# Fitting a nanobody to a DUF2283 domain protein

The surface this nanobody covered was a largely hydrophobic stretch of strands and loops, edged by acidic side chains and the start of the target's chain. It belonged to a DUF2283 domain-containing protein from Thermosediminibacteraceae. All structures and outcomes here came from a prediction model, and real binding may differ.

Target sequence: MICTKVRIPKEALAYDYDRKYDILNIFIDKPDPATSEEIYYGVYIFIDELADTIIGASILDYSKRDKEFLKKILPFEVDFDYVDSKIIN

Starting nanobody: QVQLVESGGGSAQPGGSLRLSCAVSGSISNILAVGWFRQAPGKQRELVARIISASGYPNYADSVKGRFTISRDNGWNTVYLQSNSLKPEDSAVYYCNVLKYSVPNLKLSRYWGQGTQVTVSS

Backbone model:
């Protein structure tokens, strides 16, 4: 099966990295997610229950993850080089 | 539209095996996951096993771990559930399910097959 990755305007993506717990959260717009679905061990998509829409992702143990693999499994594009530039100092 | 055709249901003795198949056709782009749910009389429909299309990553309900194996044909579009060490508690209607997302809105759609009965003798 071929899955097309959705391109999200960069200004619509928000990133929150919890350095203490090594969790990257990605939000599309400003959702209040009511549920999540695990799509790989420690990798979740956020779902808006009212709209049945994917509205982000959460990645546990982020610094230990293969970023090319994350690109493969997420349904929307993420620029992980950009994310890493923001969180590495 | 996605079309789902289940097969492989039937009767088994305790400890026996069945192999369920789900053929997925139609508009098959942007399928996030394909899997199996089941529903016994008087119970809610429950996840049995699911495979994520992009990763091949399987998820299993605790009640079937180690006994059931979900797999996908190398040719794609067919998903199997190998159901070993069957118990009377596994008796249910088994439904194939597809989770699909839309482009560009990322809206989710869920598609269901008509189901196939699995009956394990007590």
């Amino acid at each position: 099966m071929i899955c097309t990755k959705v391109r999200i305007p960069k200004e619509a993506l928000a990133y929150d990295y919890d350095r203490k717990y090594d969790i990257l959260n990605i939000f599309i717009d400003k959702p209040d997610p009511a549920t999540s679905e695990e799509i790989y061990y420690g990798v979740y998509i956020f779902i808006d229950e009212l709209a049945d829409t994917i509205i982000g992702a959460s990645i546990l143990d982020y610094s230990k993850r293969d970023k090319e693999f994350l690109k493969k499994i997420l349904p929307f594009e993420v620029d992980f080089d950009y994310v890493d530039s923001k969180i590495i100092n | 539209q996605v079309q789902l055709v289940e097969s492989g249901g039937g009767s088994a003795q305790p400890g026996g095996s069945l192999r369920l198949s789900c053929a997925v056709s139609g508009s098959i782009s942007n399928i996030l996951a394909v899997g199996w749910f089941r529903q016994a009389p008087g119970k809610q429909r429950e996840l049995v096993a699911r495979i994520i299309s992009a990763s091949g990553y399987p998820n299993y309900a605790d009640s079937v771990k180690g006994r059931f194996t979900i797999s996908r044909d190398n040719g794609w579009n067919t998903v199997y559930l190998q159901s070993n060490s069957l118990k009377p508690e596994d008796s249910a209607v088994y439904y194939c399910n597809v989770l699909k997302y839309s482009v560009p809105n990322l809206k989710l759609s869920r598609y269901w097959g008509q189901g196939t009965q699995v009956t394990v003798s007590s």

Residues are numbered sequentially along each chain, not by an antibody scheme. Every mutation was made in the nanobody, and each round was built on the current lead, the best design up to that point.

1. The first round changed Arg50 to Ser, Tyr101 to Arg and Leu108 to Phe. Arg50 had formed a salt bridge with the target's Glu37. In CDR3, Tyr101 had hydrogen-bonded to the target's Thr4 backbone and rested on Val6, Ile54 and Pro75, while Leu108 lay against Ile47, Asp52 and Ile54. Under these mutations, predicted affinity fell sharply. No reliable complex emerged, and the loss could not be pinned on any one change.

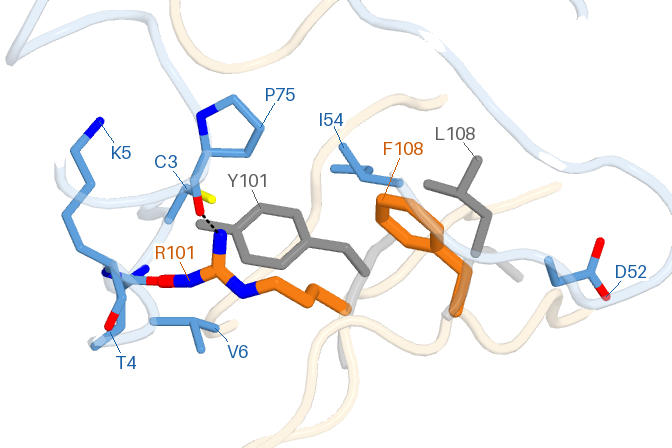
Tyr101 to Arg and Leu108 to Phe near the target's Thr4, Val6, Asp52, Ile54 and Pro75, with old side chains gray, new ones orange and target residues blue. Each close-up shows one of several predicted models, with close polar atoms joined by dashes; a bond that most other predictions lack is treated as absent in the text.

2. Tyr101 to Asn came with Arg110 to Gln, replacing the aromatic ring and another salt bridge partner of the target's Glu37. What the pair produced was much weaker predicted binding. The nanobody again had no dependable placement. Neutral amides probably supplied neither the ring's broad surface nor the arginine's attraction to an acid.

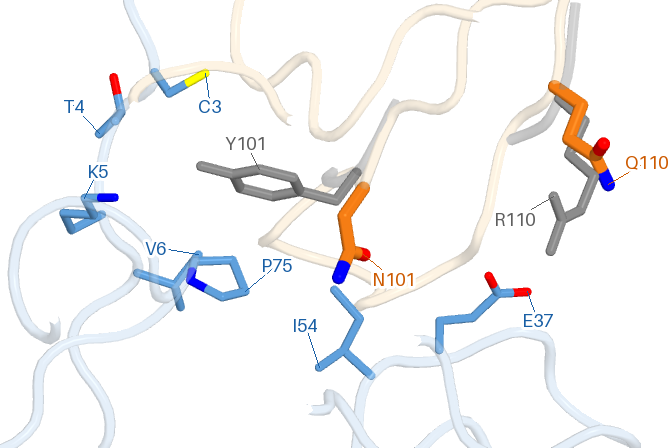
Tyr101 to Asn and Arg110 to Gln, laid onto the earlier design's pose, with the target's Thr4, Val6, Glu37, Ile54 and Pro75.

3. In CDR1, Ser29 went to Asn and Ala33 to Ser. Ser29 had only grazed the target's Ile2, and Ala33 had made no lasting contact. This variant was predicted to outperform the starting design and became the current lead. Asn29 still just brushed Ile2 and Ser33 stayed out of steady contact, so the interface offered no clear explanation.

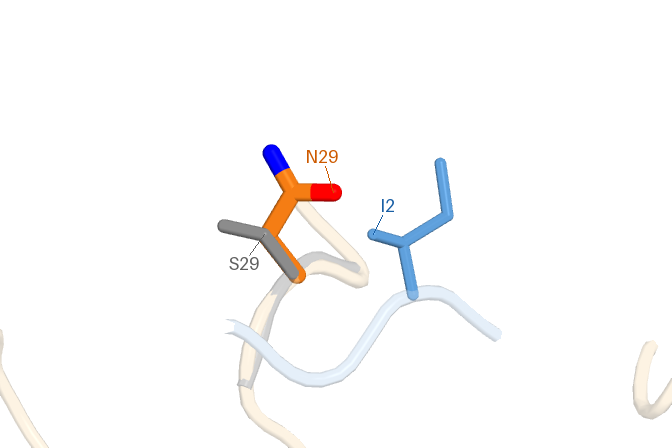
Ser29 to Asn beside the target's Ile2.

4. Next came Ser53 to Val and Leu108 to His. Ser53 had lightly touched the target's Met1 and Cys3, while Leu108 had combined its side-chain packing with a backbone hydrogen bond to Asp52. When these were modeled, the complex was strongly destabilized. Val53 settled against Met1, and His108 added hydrogen bonds to the backbone of Asp52 and Thr53 but left Ile54. Trading hydrophobic packing for polar contacts may have been costly, though Val53 could also have contributed.

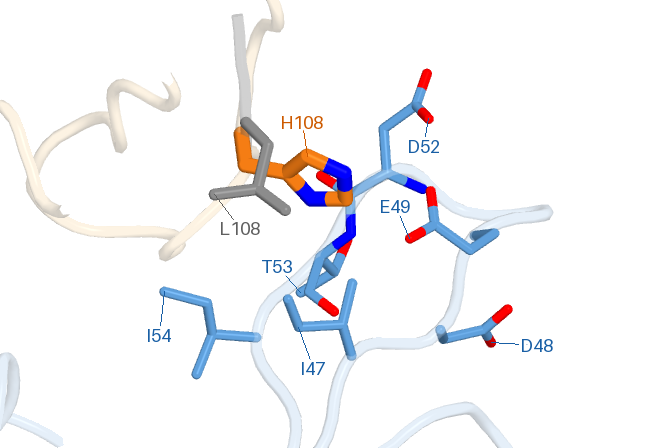
Leu108 to His among the target's Ile47, Asp52, Thr53 and Ile54.

5. This round combined Ile31 to Leu, Tyr101 to Ser and Leu108 to Tyr. Ile31 had leaned on the target's Met1, and the other two had shared Ile54. Predicted affinity dropped steeply under the combination. The model found no convincing arrangement, perhaps because one hydrophobic site was emptied while its neighbor was crowded.

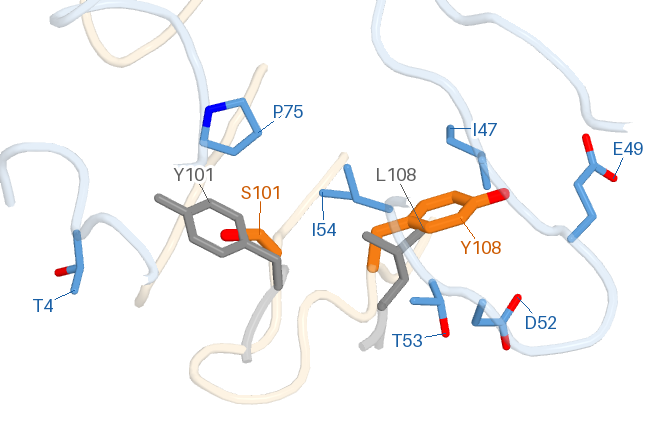
Leu108 to Tyr and Tyr101 to Ser with the target's Thr4, Ile47, Asp52, Ile54 and Pro75.

6. Asn29 to Phe was tried alone, at the position that skimmed the target's Ile2. The result was tighter predicted binding, and Phe29 was carried forward. Its ring lay properly against Ile2, probably covering a hydrophobic side chain that the smaller, polar serine and asparagine had left exposed.

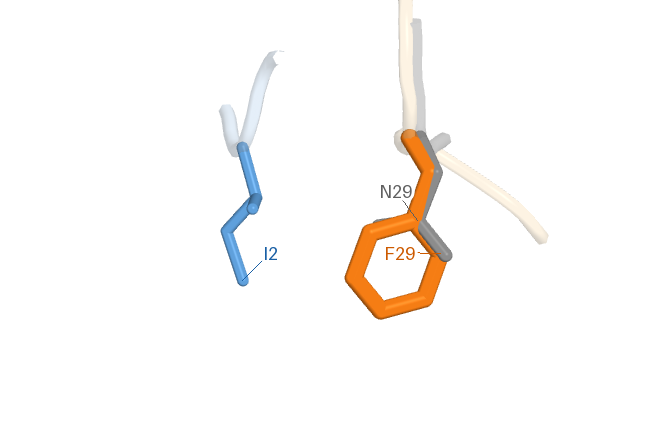
Asn29 to Phe next to the target's Ile2.

7. Asn30 to Arg altered a residue that had paired backbone to backbone with the target's Ile2 and hydrogen-bonded to the Thr4 backbone. The variant was predicted to underperform the current lead. Arg30 kept only a glancing contact with Thr4, and the nanobody's Ile31 and Trp76 both lost the target's Met1. The short amide seemed to hold this segment in a way the long arginine could not.

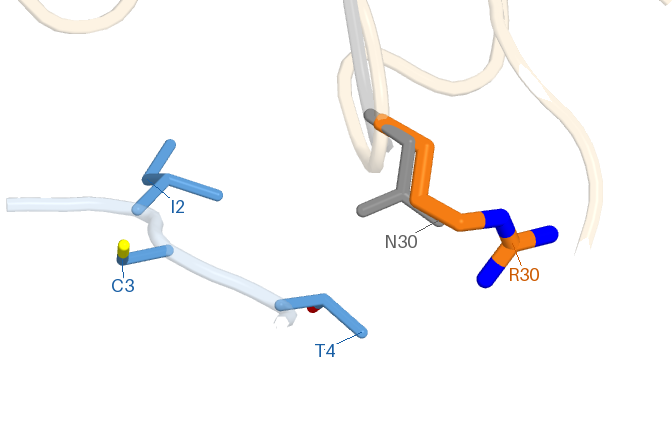
Asn30 to Arg alongside the target's Ile2, Cys3 and Thr4.

8. Leu108 to Val shortened the side chain lying on the target's Ile47, Asp52 and Ile54. In the model, the complex was destabilized. Valine kept those partners and the backbone bond, but the nanobody's Tyr101 lost the target's Val6 and its Ser55 lost Tyr40, while Ser53 gained Met1. Leucine's extra reach may have helped seat the wider interface.

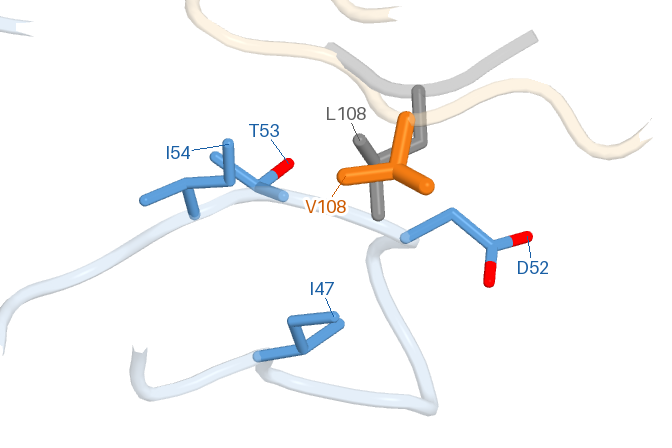
Leu108 to Val with the target's Ile47, Asp52, Thr53 and Ile54.

9. Leu106 to Val made the same swap nearby. Leu106 had nestled among the target's Val6, Ile54, Pro75 and Phe76, with its backbone bonded to Ile54. Under this mutation, predicted affinity moved far downward, and no trustworthy pose remained. Valine is shorter and branches closer to the backbone, so it probably could not fill this hydrophobic pocket.

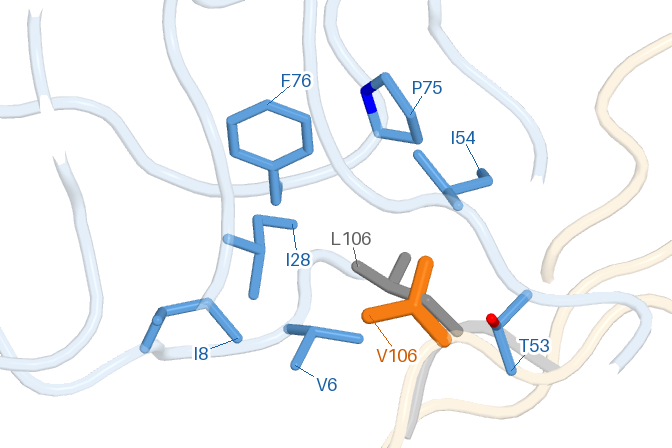
Leu106 to Val among the target's Val6, Ile54, Pro75 and Phe76.

10. Ile31 to Trp, Val34 to Leu and Lys107 to His came together. Ile31 had rested on the target's Met1, Val34 had brushed it, and Lys107 had hydrogen-bonded to the Ala51 backbone. What they produced was far weaker predicted binding. The complex could not be placed with confidence. Extra bulk near Met1 was a plausible cause, but was not tested separately.

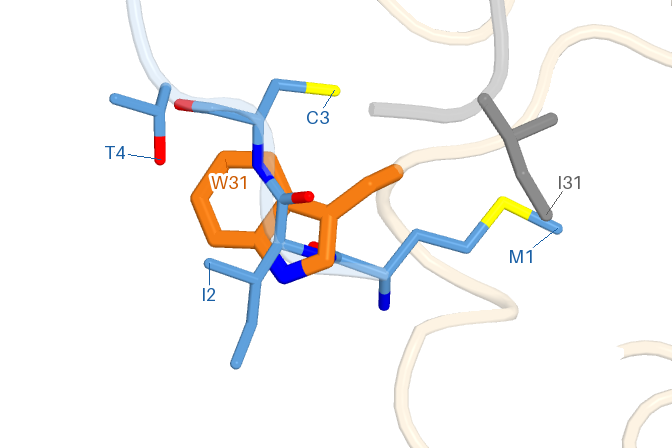
Ile31 to Trp, laid onto the earlier design's pose, with the target's Met1, Ile2, Cys3 and Thr4.

11. Lys107 to His returned, now with Ile52 to Met and Asn59 to Arg in CDR2. Ile52 had touched the target's Ile39, and Asn59 had hydrogen-bonded to the Glu38 backbone. This set was predicted to beat the current lead, and all three mutations were kept. Met52 stayed on Ile39, Arg59 formed a salt bridge with Glu37, and His107 retained the Ala51 bond while leaning on Asp52. The nanobody's Arg50 also gained a bond to the Glu38 backbone. Added positive charge beside the acidic strand may have helped, though the credit could not be divided.

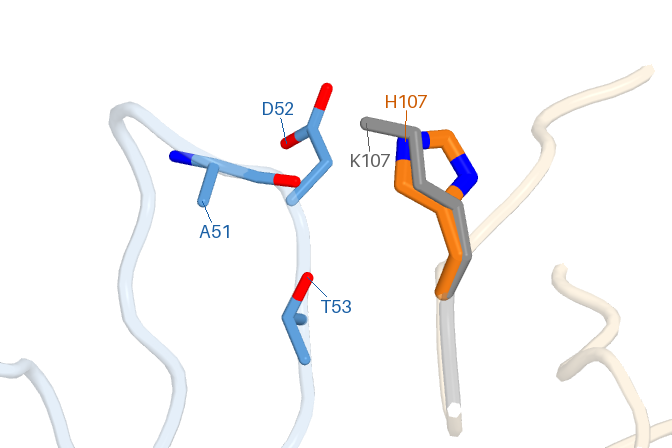
Lys107 to His beside the target's Ala51, Asp52 and Thr53.

12. This round changed Ile31 to Leu, Ser53 to Asn and Tyr101 to Asn. The first two had sat by the target's Met1, and Tyr101 had reached Thr4, Val6 and Pro75. When they were modeled, the complex was greatly destabilized. The pose shifted, Leu31 and Asn53 had no steady partners, and Asn101 only skimmed the hydrophobic patch. The nanobody's Asn30 also lost its backbone pairing with Ile2, suggesting that the grip on the start of the target's chain had loosened.

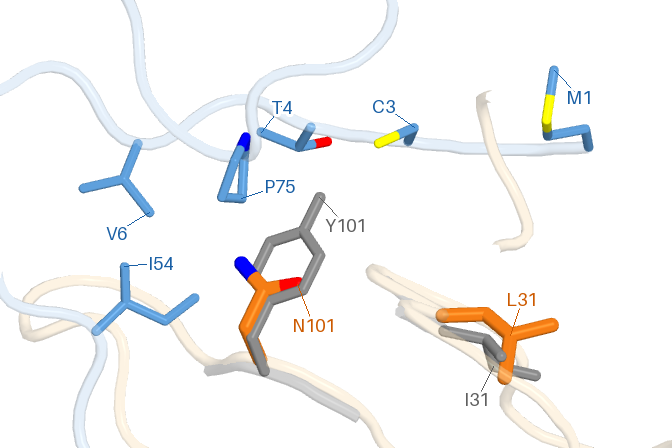
Tyr101 to Asn and Ile31 to Leu with the target's Met1, Thr4, Val6, Ile54 and Pro75.

13. Met52 to Ser was joined by Val103 to Thr and Arg110 to Asp. Met52 had covered the target's Ile39, Val103 had touched Thr4 and Val6, and Arg110 by now formed its salt bridge with Asp52. Predicted affinity fell a long way under this set. Ser52 still met Ile39, but Thr103 and Asp110 lost their hold. Placing an acid near an acidic target residue probably hurt, as might making two hydrophobic side chains polar.

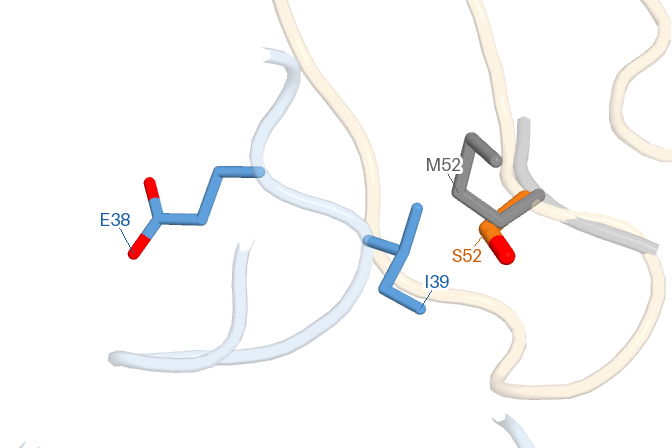
Met52 to Ser near the target's Glu38 and Ile39.

14. Ser53 to Gly removed a light contact with the target's Met1 and Cys3, and Leu106 to Asn replaced the residue in the pocket by Phe76. Together they produced weaker predicted binding. Gly53 made no lasting contact, and Asn106 kept its backbone bond and packing with Ile54 but lost Val6, Pro75 and Phe76. Several contacts with the target's first residues also went. A polar amide probably suited the pocket poorly, although glycine's flexibility may have played a part.

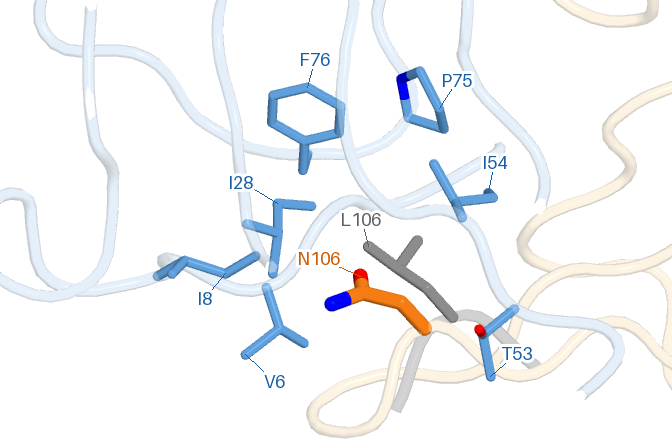
Leu106 to Asn among the target's Val6, Ile54, Pro75 and Phe76.

15. Tyr101 to Asn was then tested alone, replacing the ring that lay on the target's Val6 and Pro75 and bonded to the Thr4 backbone. It was predicted to fall far short of the current lead. Asn101 found a hydrogen bond to the Pro75 backbone, but the nanobody's Asn30, Leu32 and Val103 lost contacts with the target's Ile2, Ile45 and Thr4, respectively. Tyrosine appeared to brace both CDR1 and CDR3, consistent with every earlier round that replaced it.

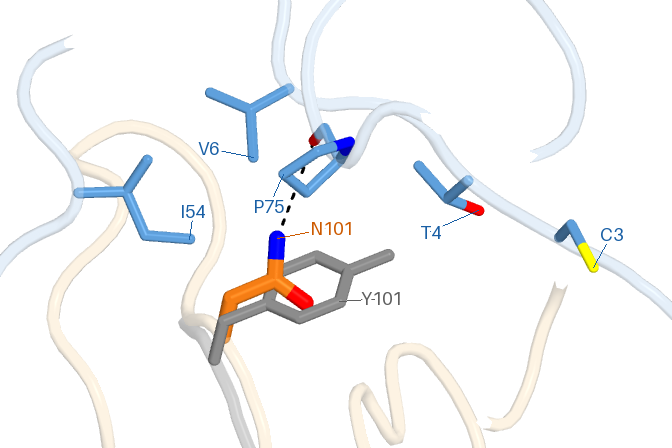
Tyr101 to Asn with the target's Thr4, Val6, Ile54 and Pro75.

16. Leu32 to Gln changed a CDR1 side chain that had rested on the target's Ile45. The modeled complex was heavily destabilized. Gln32 made only faint contact with Ile39, Ile45, Ile54 and Pro75. Those nonpolar side chains offered an amide no hydrogen-bonding partners, which likely explained the loss.

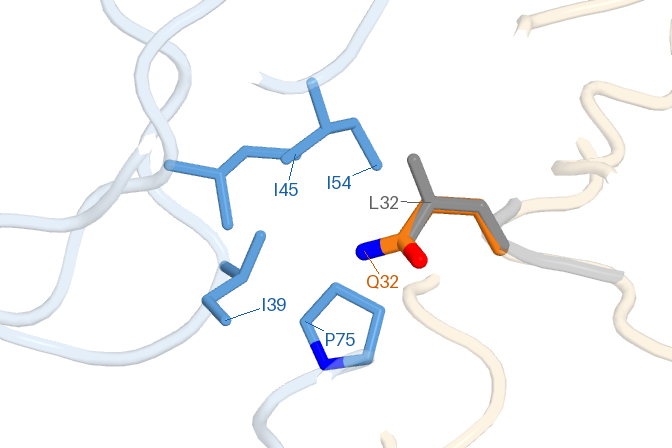
Leu32 to Gln among the target's Ile39, Ile45, Ile54 and Pro75.

17. His107 to Lys restored an original residue, alongside Arg110 to Asn. Both old side chains had engaged the target's Asp52, the histidine by packing and the arginine through a salt bridge. Under the pair, predicted affinity moved downward. Lys107 kept the bond to the Ala51 backbone, but neither new residue held Asp52. Either lost interaction could have mattered.

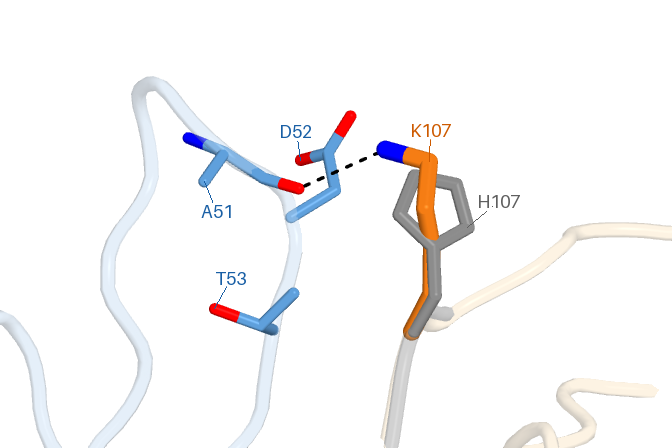
His107 to Lys beside the target's Ala51, Asp52 and Thr53.

18. Tyr57 to Glu replaced a CDR2 ring that had stretched along the target's Glu38, Ile39, Tyr40 and Tyr41 and hydrogen-bonded to Glu38. What this produced was much weaker predicted binding, with no credible pose. Glutamate gave up the aromatic surface and was probably repelled by the target's Glu37 and Glu38.

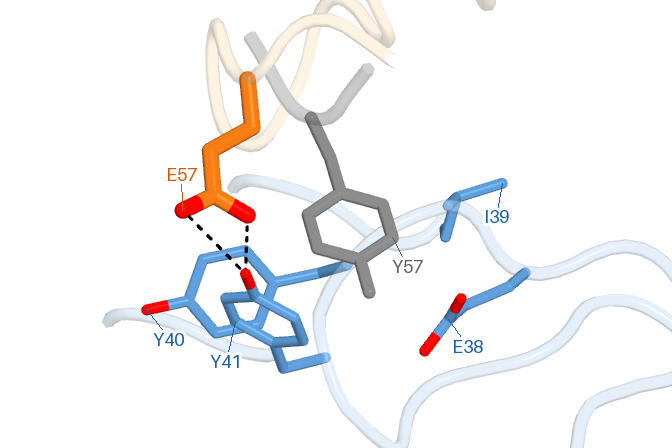
Tyr57 to Glu along the target's Glu38, Ile39, Tyr40 and Tyr41.

The best design overall was the lead from round 11, which had a confidently modeled interface and was predicted to bind far better than the start. It carried Ser29 to Phe (by way of Asn), Ala33 to Ser, Ile52 to Met, Asn59 to Arg and Lys107 to His.

Final nanobody: QVQLVESGGGSAQPGGSLRLSCAVSGSIFNILSVGWFRQAPGKQRELVARIMSASGYPRYADSVKGRFTISRDNGWNTVYLQSNSLKPEDSAVYYCNVLKYSVPNLHLSRYWGQGTQVTVSS

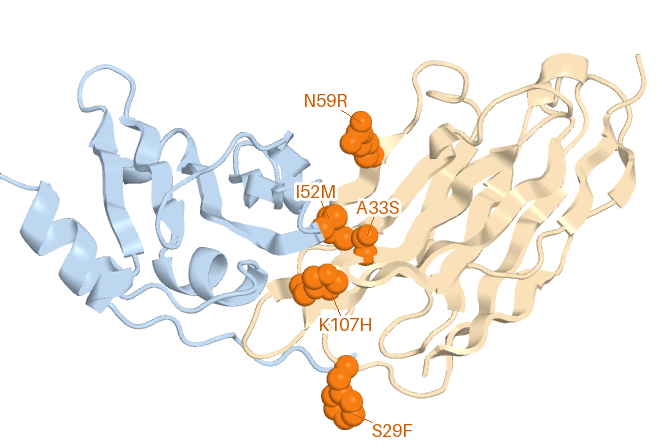
The whole final complex, with the target pale blue, the nanobody pale orange and side chains that differ from the start as orange spheres.

For this target, the predictions favored a well-filled hydrophobic center. That meant the nanobody's Tyr101 across the target's Val6 and Pro75, Leu106 in the pocket by Phe76, Leu108 on Ile47 and Ile54, and Leu32 on Ile45. Around that center, they favored aromatic rings at binder positions 29 and 57, facing the target's Ile2 and its Glu38 to Tyr41 stretch, and a short amide at position 30 to bond with the target's backbone.

The acidic rim appeared to suit the nanobody's Arg50 and Arg59 at the target's Glu37, and His107 and Arg110 at Asp52, though none of these was tested alone. The changes the predictions argued against were shortening the CDR3 leucines, putting polar side chains in the hydrophobic center, and bringing negative charge to the rim. New hydrogen bonds did not rescue the variants that gave up central packing.